# Minibinder design against N(4)-acetylcytidine amidohydrolase

The starting design is a 71-residue minibinder with three helices, and it has no reliably predicted position on its target, N(4)-acetylcytidine amidohydrolase from Gammaproteobacteria. All structures here are computed, and each outcome reflects a prediction about the interface, not a measured affinity.

Target sequence: MYSCITFFQRLERSILSGNKTATIRDKSDSHYLVGQMLDACTHEDNRKMCQIEILSIEYVTFSELNRAHANAEGLPFLFMLKWIVRKIYPTSNDLFFISFRVVTIDIL

Starting binder: SKEEGEELIREFSEYLDKLRQKLQALKRSGNLTPKQAIQLKAVKAAQPWMKIQYGDDFGEAAAAEEEEEEQ

In silico complex, binder last:
């Protein structure tokens, strides 16, 4: 049984380009391990975009979110991150900042 | 679903529009604080950034509206 982590399809370019290097999840979607390799799939149709490696998992509260968190999410400003987090997780204050890298496909 | 992802971006675009309008009204009435001025600059930069990152339809209306407000 293998694991898959989902992202909205519109994030694919940001993930593949390396602009988005982290994702914020609440407790219900935070059961990953550092070093774990996962398929990153589109939320809309469950299509594999790439494979990622989990680099770190940090507990943060909503009020502790800062601009560095937003930038890692691929967003230029903190208020954008806070809006999105509250839209997806309207009642969660306990969040997990999960850093990852795209696993480069080795041609040879 | 695909419709859910598109709706989220649409809602965010609407949020940015409403926030920009509020801050611009405060600016016109002379009630914009320095913190709000920083926020207004960020919102005005975020709208075209959204178009670049997330595609065609959501950012163009914001950019056109921004031109009008600069008059």
């Amino acid at each position: 049984m293998y694991s898959c982590i989902t992202f909205f399809q519109r994030l694919e370019r940001s993930i593949l380009s390396g602009n988005k290097t982290a994702t914020i999840r609440d407790k219900s979607d935070s059961h990953y391990l550092v070093g774990q390799m996962l398929d990153a799939c589109t939320h809309e149709d469950n299509r594999k975009m790439c494979q990622i490696e989990i680099l770190s998992i940090e507990y943060v509260t909503f009020s502790e979110l800062n601009r560095a968190h937003a930038n890692a999410e691929g967003l230029p400003f903190l208020f954008m991150l806070k809006w999105i987090v509250r839209k997806i997780y309207p009642t969660s204050n306990d969040l997990f900042f999960i850093s990852f890298r795209v696993v480069t496909i080795d041609i040879l | 679903s695909k419709e859910e992802g598109e709706e989220l971006i649409r809602e965010f675009s609407e949020y940015l529009d409403k926030l920009r309008q509020k801050l611009q009204a405060l600016k016109r009435s002379g009630n914009l604080t320095p913190k709000q001025a920083i926020q207004l600059k960020a919102v005005k930069a975020a709208q075209p950034w959204m178009k670049i990152q997330y595609g065609d339809d959501f950012g163009e209306a914001a950019a056109a509206e921004e031109e009008e407000e600069e008059q």

Each step mutates the best design so far and is compared with it. Mutations are always in the binder.

Step 1. Y15F, in helix 1, leaves predicted affinity about the same. The mutation removes a hydroxyl and keeps the aromatic ring. Neither version settles into a dependable pose, so there are no contacts to compare, and the starting design stays.

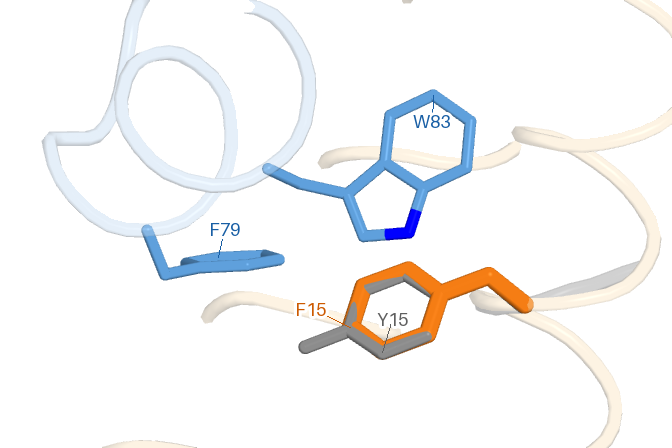
Y15F near target F79 and W83, with the old side chain in gray, the new one in orange and target residues in blue. Throughout, dashed lines are the polar contacts of just the one model drawn; the discussion ignores those that don't recur across predictions.

Step 2. K2L, in the N-terminal loop, has a neutral predicted effect. Trading a positive charge for a hydrophobic side chain here leaves the binder's placement just as uncertain, and the mutation is not kept.

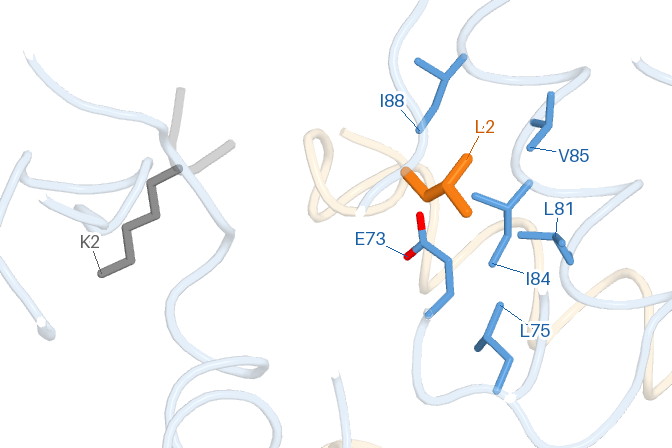
K2L near target L75, L81, I84, V85 and I88, with the old binder overlaid on the new pose.

Step 3. Y15V in helix 1 and A42K in helix 2 together lower predicted affinity. One replaces a large ring with a short branched side chain, and the other adds a long, positively charged one. With no trustworthy pose, the loss cannot be traced to a contact or to either mutation. Both are dropped.

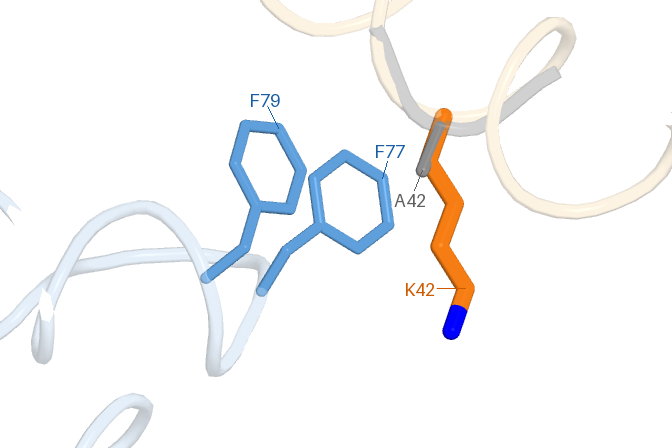
A42K with target F77 and F79.

Step 4. With L16R in helix 1 and V43S in helix 2, computed binding goes down. Both exchange a hydrophobic side chain for a polar one, which could remove surface useful for binding or folding. The pose is still unresolved, so this is only an inference. The pair is discarded.

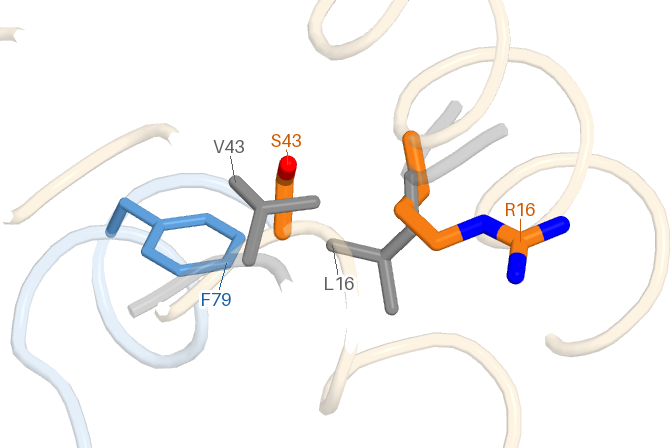
V43S and L16R with target F79.

Step 5. L16R, now paired with Q53L in helix 2, is predicted to bind about as well as the starting design. The contrast with step 4 could mean that V43S was the costly mutation there, or that Q53L offsets a cost of L16R here. No clear pose emerges to decide the matter, and the starting design remains.

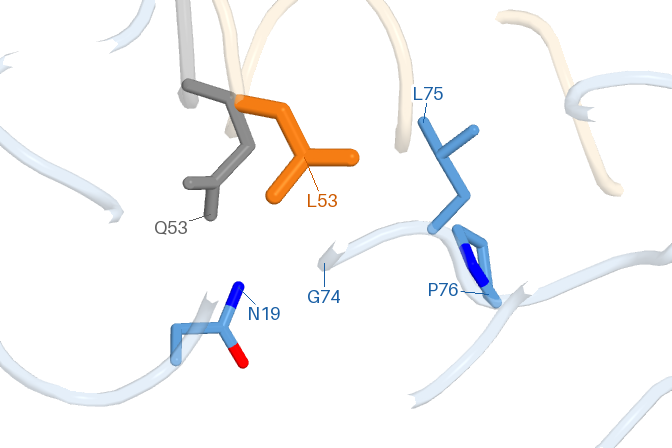
Q53L with target N19, G74, L75 and P76.

Step 6. F12R, in helix 1, is predicted to be harmful and is rejected. A charged side chain takes the place of a hydrophobic ring. Neither design docks convincingly, but the result suggests that position 12 is better left nonpolar.

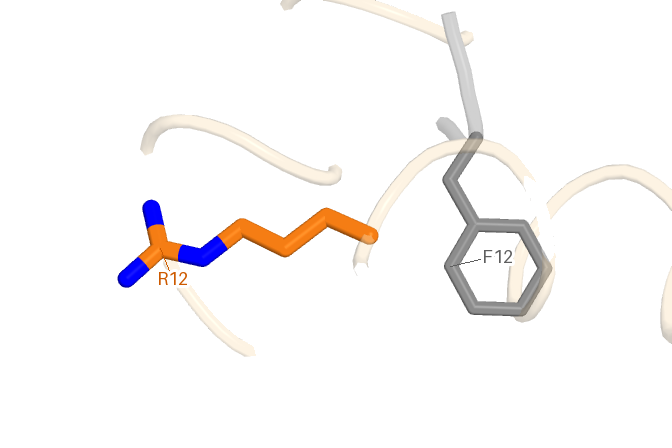
F12R, with the old binder overlaid on the new pose and no target residue close enough to draw.

Step 7. E3L, in the N-terminal loop, raises predicted affinity. The binder now takes a defined pose, with L3 resting against target I84 and I88. Leucine suits these aliphatic side chains, whereas glutamate would be costly to bury beside them, which may be why the pose settles. In this arrangement binder F12 and Y15 both meet target W83. E3L is carried forward.

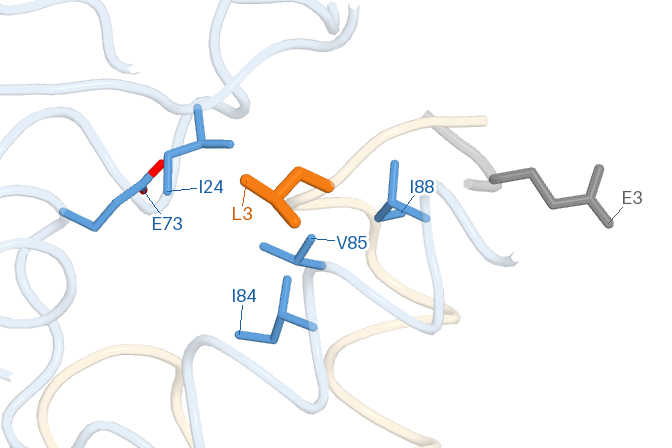
E3L near target I24, E73, I84, V85 and I88, with the old binder overlaid on the new pose.

Step 8. F12V, in helix 1, sends computed binding sharply down. F12 lies against target M80 and W83, and with valine the binder no longer holds a definite position. Valine is hydrophobic, but it is probably too short to fill this space, and its branching near the backbone is unfavorable in a helix. Together with step 6, this suggests that the site needs both reach and nonpolar character. F12 stays.

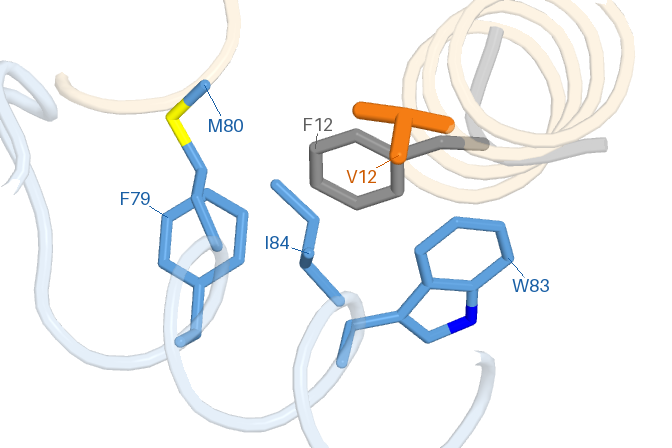
F12V with target F79, M80, W83 and I84.

Step 9. A42Q, in helix 2, has a positive predicted effect. A42 touches target F77, while the longer glutamine reaches F79 as well. Its methylene groups and flat amide can lie against aromatic rings without bringing in a charge, a plausible source of the gain. Binder L8 loses its contact with target I88, but the mutant still becomes the best design so far.

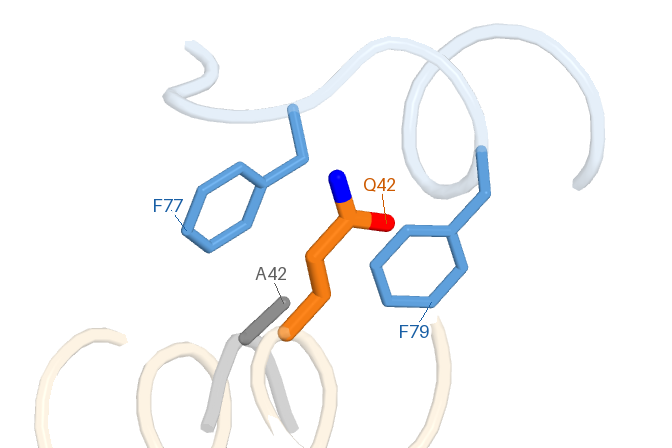
A42Q with target F77 and F79.

Step 10. With Y15I, in helix 1, predicted affinity is much lower. Y15 sits against target F79 and W83, and the isoleucine variant loses its clear pose. A broad ring seems to fit these aromatic neighbors in a way that a branched aliphatic side chain cannot. That reading also agrees with the neutral Y15F of step 1 and the unfavorable pair containing Y15V in step 3. Tyrosine is retained.

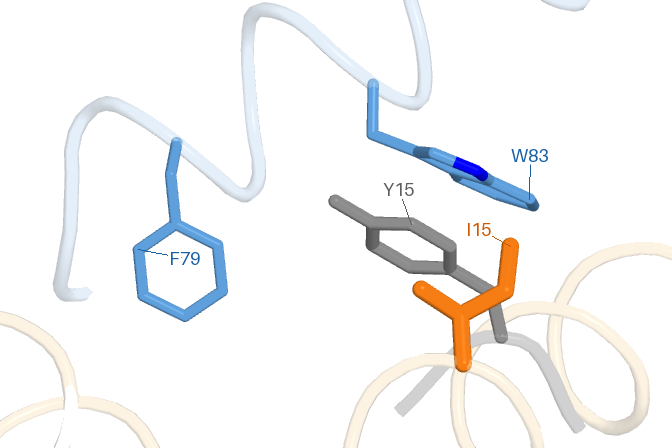
Y15I with target F79 and W83.

Step 11. G5E and E11Y, both in helix 1, give a design that is predicted to bind worse. G5 only grazes target F8 and E44. E5 contacts target F8 and R10 and forms a salt bridge with that arginine, but it also brings its negative charge close to target E44. Y11 keeps the contact that E11 makes with target W83 and lies against K87, but cannot keep the salt bridge to that lysine. Charge repulsion, the lost salt bridge or the added bulk could each contribute. Neither mutation is kept.

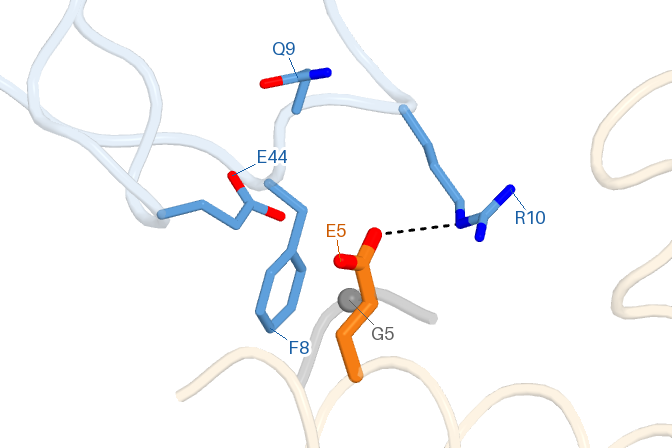
G5E with target F8, Q9, R10 and E44.

Step 12. E11A and F12M, neighbors in helix 1, are together predicted to be helpful. A11 still touches target W83 but gives up the salt bridge to K87, so that bridge appears dispensable. M12 keeps the contacts with target W83 and I84 and loses the one with M80, while binder L19 newly reaches target F79. Methionine is long and nonpolar, offering the reach that valine lacks, and both new residues favor a helix. Helix 1 may therefore seat better, though neither mutation can be credited alone. Both are carried forward.

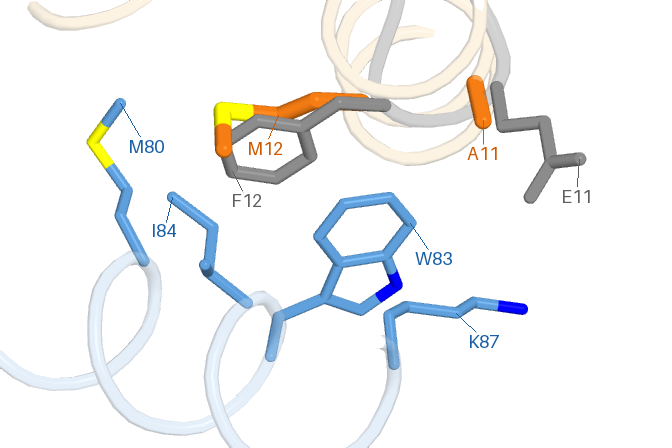
F12M and E11A with target M80, W83, I84 and K87.

Step 13. The predicted effect of A46G, in helix 2, is strongly negative. The methyl group of A46 fits against target F77 and M80, whereas glycine hardly reaches them, and binder W49 also loses contact with M80. Backbone hydrogen bonds appear between binder I52 and target R13 and between binder Y54 and target R10, and Y54 also meets target L11, but these do not compensate. Glycine probably leaves a gap in the hydrophobic interface and loosens the helix. A46 stays.

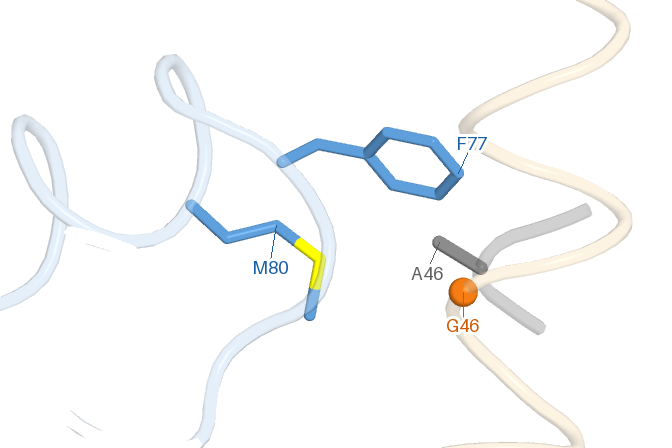
A46G with target F77 and M80.

Step 14. Q36E, in helix 2, is predicted to be harmless but brings no gain. Neither side chain makes a lasting contact with the target, so the added charge presumably faces solvent. The best design so far is unchanged.

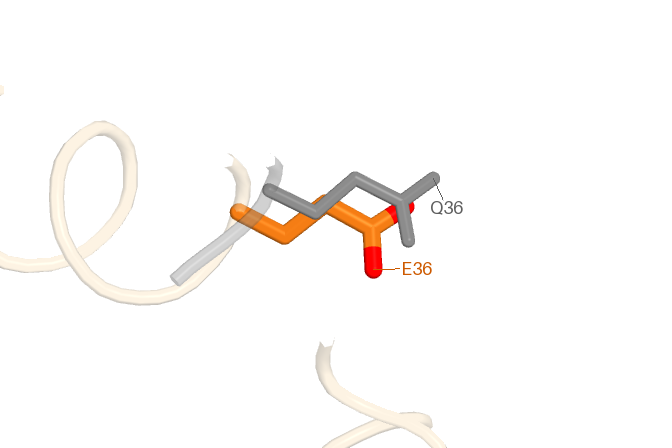
Q36E, with no target residue close enough to draw.

Step 15. L16E in helix 1 and E66A in helix 3 yield a design predicted to bind far worse. L16 lies against target F79, E66 has no persistent target contact, and the double mutant cannot be placed reliably. A carboxylate beside F79 is the likelier cause, although it is not tested alone. L16R shows no such large loss in steps 4 and 5, but those designs have no settled pose to lose. Both mutations are dropped.

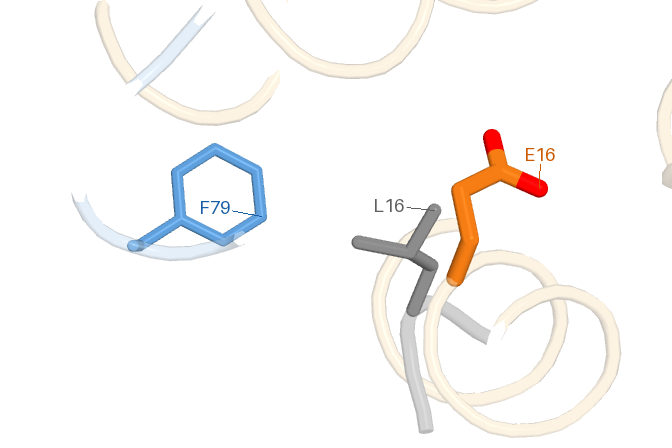
L16E with target F79.

Step 16. With E4T in the N-terminal loop and Y15F in helix 1, computed binding goes up. F15 contacts target F79 and W83 just as tyrosine does, so the hydroxyl appears unnecessary. E4 skims target F8, and T4 lightly touches both F8 and E44. Removing a negative charge near E44 may let this end of the binder approach more closely. Binder G5 gains a backbone hydrogen bond to target E44, L8 meets target F8, and Y54 gains a backbone hydrogen bond to target R10, while binder M50 leaves target M80. Y15F alone is neutral in step 1, but on a design without a clear pose, so the gain belongs to the pair. Both are kept.

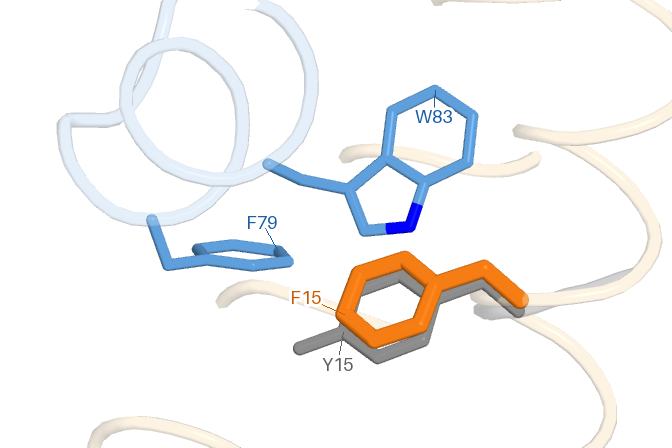
Y15F with target F79 and W83.

Step 17. E70Q, in helix 3, makes no appreciable difference to predicted affinity. Position 70 has no sustained contact with the target in either form, so its charge seems to matter little. The mutation is not adopted.

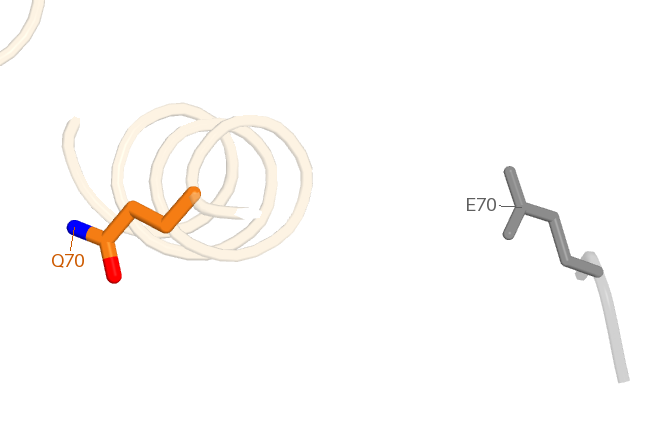
E70Q, with the old binder overlaid on the new pose and no target residue close enough to draw.

The best design overall comes from step 16 and carries E3L, E4T, E11A, F12M, Y15F and A42Q. It is predicted to bind far better than the starting design, and its interface is modelled with confidence.

Final binder: SKLTGEELIRAMSEFLDKLRQKLQALKRSGNLTPKQAIQLKQVKAAQPWMKIQYGDDFGEAAAAEEEEEEQ

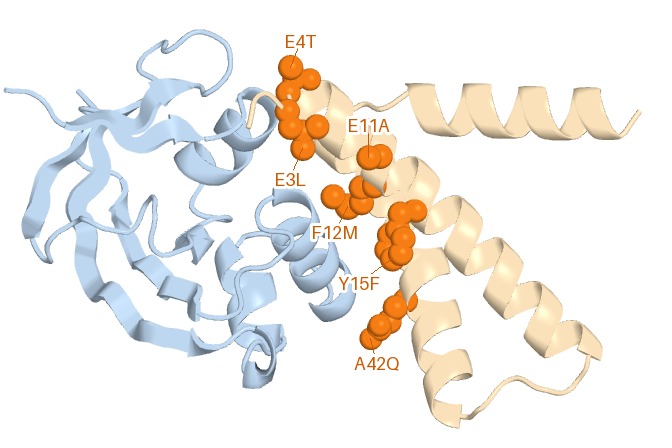
The whole final complex, with the target in pale blue, the binder in pale orange and side chains that differ from the start as orange spheres.

The predictions favor a binder that covers the target's hydrophobic patch, made of the helix bearing F79, M80, W83 and I84 and the preceding loop with L75, P76 and F77. On binder helix 1, they favor an aromatic ring at position 15 against F79 and W83, and a long nonpolar side chain at 12 against W83 and I84. Alanine suffices at 11, and leucines at 16 and 19 add to the cover over F79. Leucine at 3 is favored when the pose first forms, although it is not among the final contacts.

On helix 2, the predictions favor glutamine at 42, spanning target F77 and F79, and alanine over glycine at 46, against F77 and M80. Binder V43, A45 and W49 complete this face, with W49 covering target L75, P76 and M80. Around the edge, binder L8 meets target F8, W83 and K87, I9 and Y54 meet target R10, and backbone hydrogen bonds join G5 to target E44 and Y54 to R10.

The predictions argue against short or β-branched side chains at 12 and 15, glycine at 46 and charge at 12. Less certainly, since the evidence comes from paired mutations, they disfavor acidic residues at 16 or close to target E44. Changing the charge at positions away from the interface, such as 36 and 70, is expected to do little.